Antibody Fv variants against a Paenibacillus KTSC domain-containing protein

Target, a KTSC domain-containing protein from Paenibacillus: MKSNVLFIASKQIQYVHYDESNLKLVVHYADGKQDAFSSISSSWFEQLMHSDNQYDDVMKLSEGLLNGSLKKRHEHV

Starting Fv (H: marks the heavy chain and L: the light, each numbered sequentially; target residues have no prefix): VH: EVQLVQSGAEVKKPGESLKISCKGSGYSFASYWVGWVRQMPGKGLEWMGIIYPSTGFIRYSPSFQGQVTISADKSITTAYLQWSSLKASDTAMYYCARLAKVRSTFSFDLWGQGTLVTVSS VL: DIVMTQTPLSSPVTLGQPASISCRSSQSLGGRRSGDALSWLQQRPGQPPRLLIYEASKRFSGVPDRFSGSGAGTDFTLKISRVEAEDVGVYYCMQTLITPFTFGGGTKVEIK

None of these antibodies was made or assayed, so all structures and binding effects are predictions.

1. The first candidate combined L:p.Gln27Ser, L:p.Ser28Asn and L:p.Thr99Gln, and was predicted to bind more weakly than the starting Fv, which remained the parent. L:Thr99 had hydrogen-bonded to the backbone of Val5 in a target strand, while the other two residues lay at the fringe near His50. The candidate could not be placed reliably on the target, so its contacts offered no explanation.

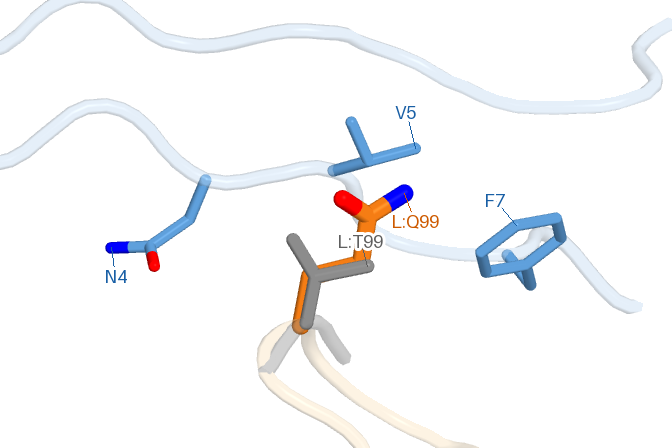
L:p.Thr99Gln laid onto the parent's pose beside Asn4, Val5 and Phe7, with the old side chain gray, the new one orange and target residues blue. Dashes in these pictures mark polar contacts in a single prediction; the discussion ignores those that don't recur across predictions.

2. H:p.Phe57Leu in CDR-H2 improved predicted binding and was carried forward. The phenylalanine had rested against Val5 and His17. Leucine kept His17, while H:Trp33 picked up Val5 and L:Gln27 settled against His50. A smaller hydrophobic side chain may have let the surrounding interface fit more closely.

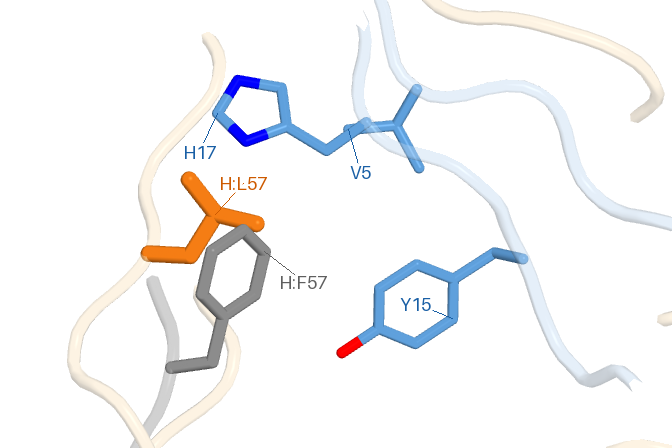
H:p.Phe57Leu with Val5, Tyr15 and His17.

3. With H:p.Tyr52Asp and L:p.Ser34Arg, the Fv was predicted to bind much more tightly and became the parent. Both old residues had only grazed the target. H:Asp52 now hydrogen-bonded to Tyr15, and L:Arg34 in CDR-L1 lay against Gln54 and bonded to the backbone of Met49 and Ser51, although L:Gln27 lost a hydrogen bond to His50. Arginine's reach and donor groups suit exposed carbonyls, but this pair alone could not show which mutation mattered.

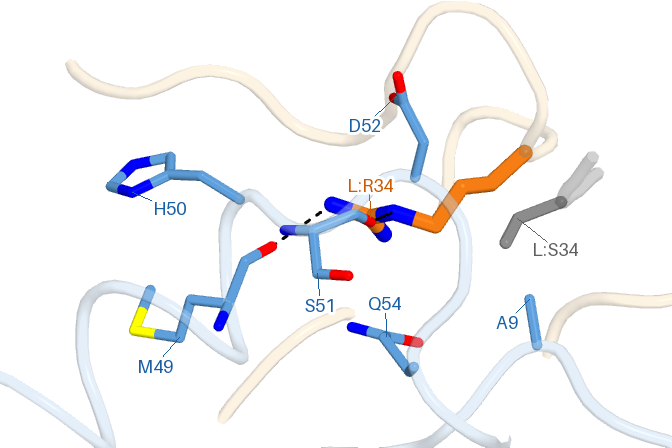
L:p.Ser34Arg with target residues including Met49, Ser51 and Gln54.

4. H:p.Phe106Gln plus L:p.Leu97Tyr sharply reduced predicted binding, and both were dropped. H:Phe106 in CDR-H3 had packed against Phe7 and Gln14, whereas glutamine hardly reached Phe7. L:Tyr97 kept the leucine's contacts and added hydrogen bonds to Gln54 and the Met49 backbone. Meanwhile H:Lys101 lost its bonds to Ile13 and Gln14, and L:Arg34 traded the Met49 backbone for that of Phe7. Losing aromatic cover on Phe7 was a plausible cause, though it was not tested alone.

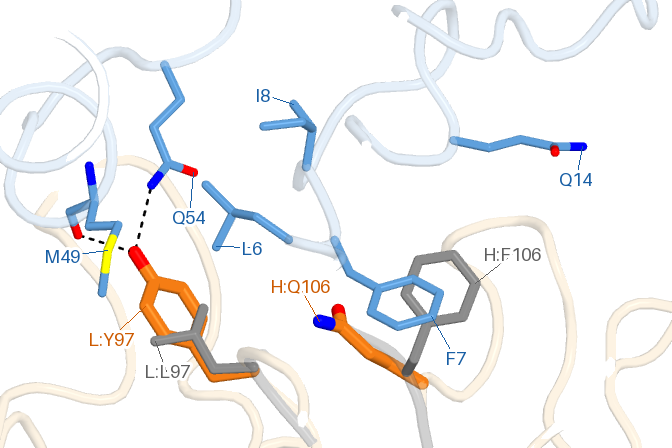
L:p.Leu97Tyr and H:p.Phe106Gln around Leu6, Phe7, Gln14, Met49 and Gln54.

5. L:p.Arg34Tyr was predicted to weaken binding, so arginine stayed. Tyrosine leaned on Ala9 and Asn53 but gave up the Gln54 contact and the hydrogen bonds to the Met49 and Ser51 backbone. Ring packing apparently could not replace those polar interactions.

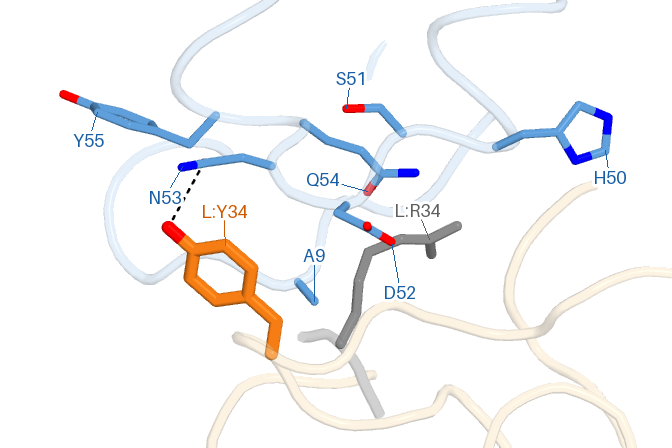
L:p.Arg34Tyr beside Ala9 and the target stretch from His50 to Tyr55.

6. Predicted binding was essentially unchanged by H:p.Asp52Gly, and the parent was kept. Glycine lost the Tyr15 hydrogen bond and made no lasting contact in its place. That bond therefore seemed to add little, suggesting that candidate 3 owed more to its arginine than to its aspartate.

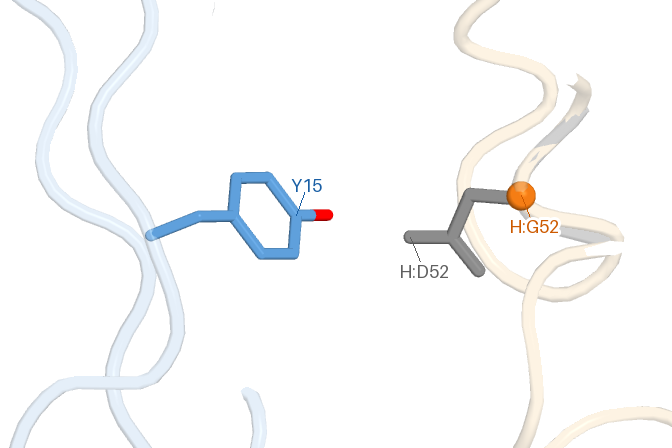
H:p.Asp52Gly next to Tyr15.

7. L:p.Gly35Pro in CDR-L1 was predicted to strengthen binding and joined the parent. Glycine had made no persistent contact and proline only brushed Ala9, so contacts hardly explained the gain. Proline restricts the backbone and may have steadied the loop carrying L:Arg34.

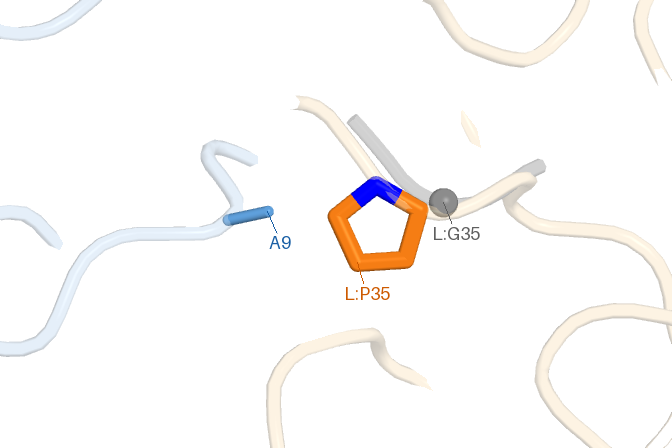
L:p.Gly35Pro near Ala9.

8. Together, H:p.Ser104Leu, H:p.Thr105Val and L:p.Phe101Leu improved predicted binding, giving a new parent. Where serine had skimmed a target loop, H:Leu104 packed along Ala9, Ser10 and Lys11. H:Val105 stayed as marginal as the threonine, L:Leu101 preserved the contact with Phe7, and H:Leu57 gained one with Tyr15. Better coverage of the loop was a reasonable explanation, but the three effects were not separated.

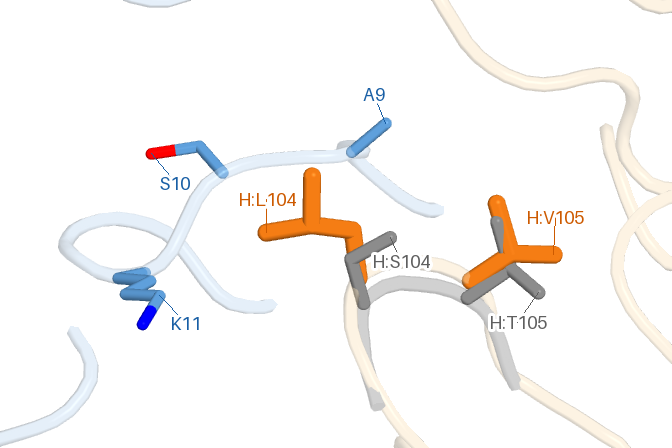
H:p.Ser104Leu and H:p.Thr105Val with Ala9, Ser10 and Lys11.

9. H:p.Arg59Ser left predicted binding about level and was not adopted. This CDR-H2 arginine had hydrogen-bonded to Ser3 and rested on Val5. Serine retained only a glancing contact with Val5, against which L:Thr99 now packed. Bonds so near the target's N-terminus may have been worth little, or the new packing may have compensated.

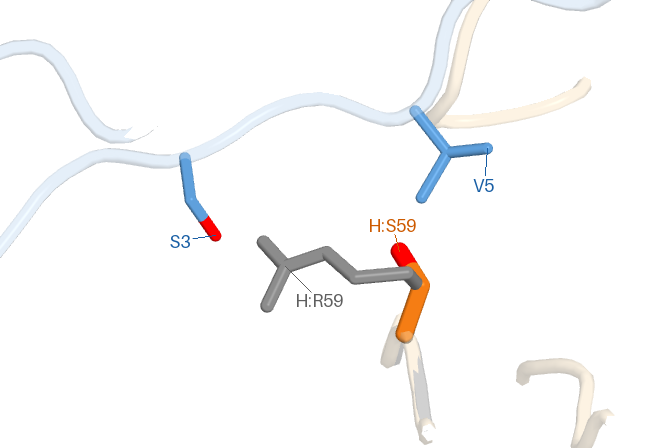
H:p.Arg59Ser beside Ser3 and Val5.

10. The candidate carrying H:p.Lys101Ile and H:p.Leu104His was predicted to bind more weakly and was set aside. The lysine had donated hydrogen bonds to Gln14 and the backbone of Ile8, Ser10 and Ile13, which an isoleucine side chain cannot do. Histidine only grazed the loop that leucine had covered, and H:Ile50 lost contact with Phe7. Either mutation could have contributed.

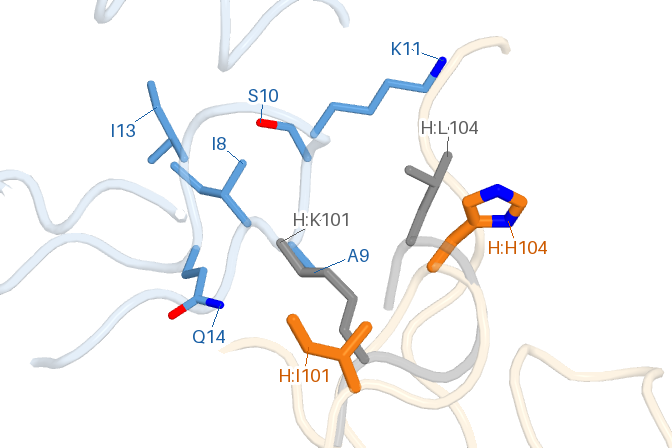
H:p.Lys101Ile and H:p.Leu104His with Ile8 to Lys11, Ile13 and Gln14.

11. H:p.Ser31Asp, H:p.Ala100Gly and H:p.Arg103Gly made no clear difference to predicted binding, so the parent stood. None of these positions engaged the target consistently before or after, which probably explained the tolerance, even though H:Leu104 slipped off Lys11.

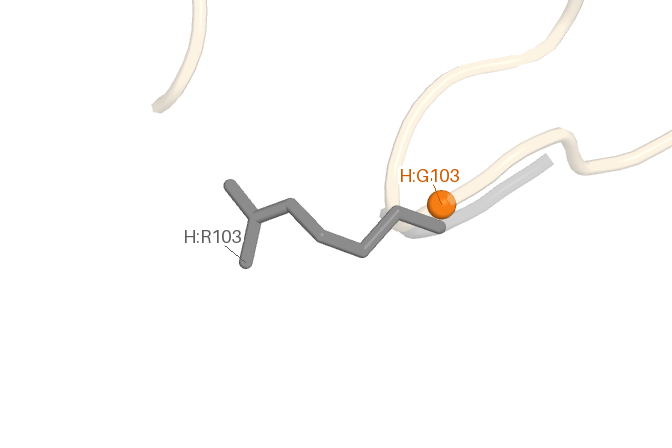
H:p.Arg103Gly, with no target residue near enough to draw.

12. Predicted binding was reduced by H:p.Trp33Met with L:p.Pro35Arg, and neither was kept. The CDR-H1 tryptophan had spanned Val5, Phe7 and Tyr15, but methionine missed Val5, and L:Arg35 found no stable partner. H:Ile50 also lost Phe7, H:Lys101 lost Gln14 and H:Leu104 lost Lys11. The cost could have come from removing the broad indole, the proline's rigidity, or both.

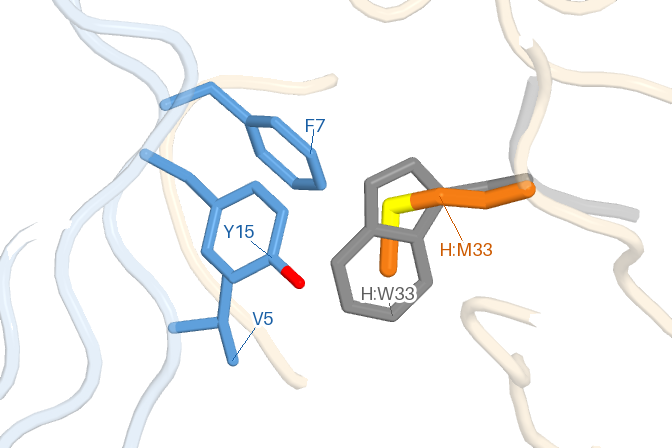
H:p.Trp33Met with Val5, Phe7 and Tyr15.

13. H:p.Lys101Tyr and H:p.Leu104Val were jointly predicted to weaken binding, leaving the parent in place. Tyrosine packed against Ser10 and Lys11 and bonded to their backbone, but lacked the lysine's bonds to Ile8, Ile13 and Gln14. The shorter valine scarcely reached the loop. As in candidate 10, the lysine and leucine pair seemed the better match, with their individual shares unresolved.

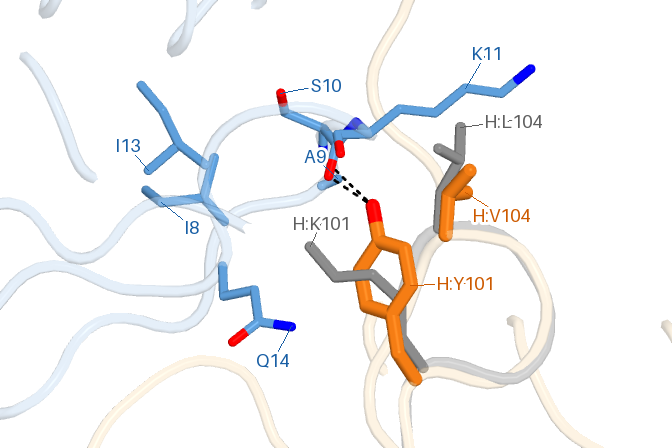
H:p.Lys101Tyr and H:p.Leu104Val beside Ile8 to Lys11, Ile13 and Gln14.

14. With H:p.Thr55Tyr, L:p.Gln27Tyr and L:p.Leu97Tyr, predicted binding was about the same, and the parent was retained. At previously marginal positions, H:Tyr55 packed against His28, Gln34 and His76, and L:Tyr27 engaged Met49 and His50. L:Tyr97 again added bonds to Met49 and Gln54, while L:Arg32 lost its backbone hydrogen bond to the target's Asp52. The extra contacts brought no net benefit. Because L:Tyr97 was tolerated here, H:p.Phe106Gln became the likelier cause of the drop in candidate 4.

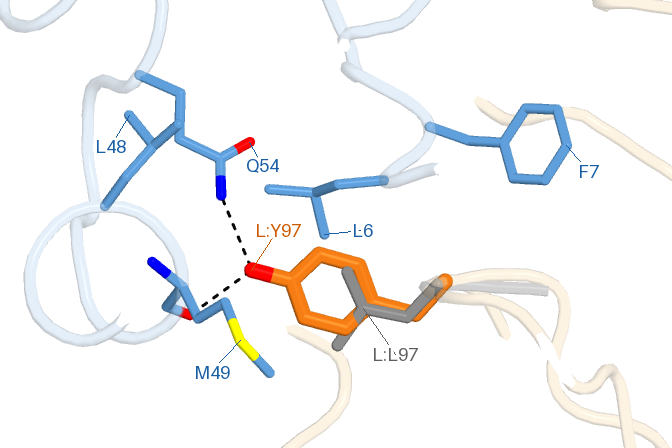
L:p.Leu97Tyr among Leu6, Phe7, Leu48, Met49 and Gln54.

15. H:p.Asp52Leu was predicted to leave binding much as it was and was not carried forward. Leucine replaced the hydrogen bond to Tyr15 with packing against it. Since glycine had also been neutral, this position appeared to need neither interaction.

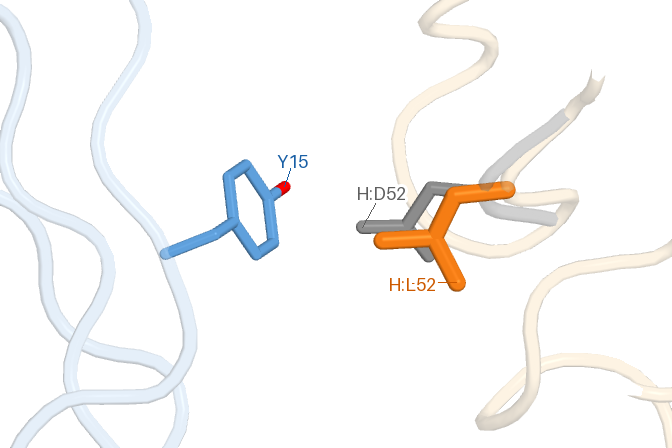
H:p.Asp52Leu next to Tyr15.

The best design overall was candidate 8, which had a confidently modelled interface and was predicted to bind much more tightly than the start. It carried H:p.Tyr52Asp, H:p.Phe57Leu, H:p.Ser104Leu, H:p.Thr105Val, L:p.Ser34Arg, L:p.Gly35Pro and L:p.Phe101Leu.

Its sequence: VH: EVQLVQSGAEVKKPGESLKISCKGSGYSFASYWVGWVRQMPGKGLEWMGIIDPSTGLIRYSPSFQGQVTISADKSITTAYLQWSSLKASDTAMYYCARLAKVRLVFSFDLWGQGTLVTVSS VL: DIVMTQTPLSSPVTLGQPASISCRSSQSLGGRRRPDALSWLQQRPGQPPRLLIYEASKRFSGVPDRFSGSGAGTDFTLKISRVEAEDVGVYYCMQTLITPLTFGGGTKVEIK

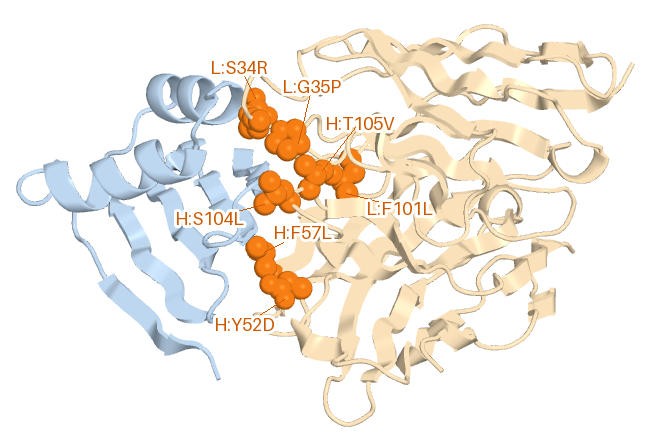
The whole final complex, with the target pale blue, the Fv pale orange and side chains that differ from the start as orange spheres.

The predictions favored a hydrophobic enclosure for the target's Phe7, with aromatic H:Trp33 and H:Phe106 supported by aliphatic H:Ile50, H:Leu99 and L:Leu101. Alongside it, L:Leu97 and L:Thr99 paired backbone to backbone with the target strand at Phe7 and Val5, while L:Ile98 packed against Asn4, Leu6, Phe45 and Met49. Around that core, they favored long hydrogen-bond donors facing the target backbone: H:Lys101 at the Ile8 to Ile13 loop, with hydrophobic H:Leu104 nearby, and L:Arg34 at Met49 and Ser51, followed by a rigid L:Pro35. H:Leu57 was preferred to the bulkier phenylalanine.

The predictions argued against tyrosine in place of L:Arg34. On the less direct evidence of combined mutations, they also disfavored a polar replacement for H:Phe106, a smaller one for H:Trp33, and disturbing L:Thr99 or the H:Lys101 and H:Leu104 pair. H:Asp52 and H:Arg59 tolerated change, and adding tyrosines around the rim gave no predicted gain.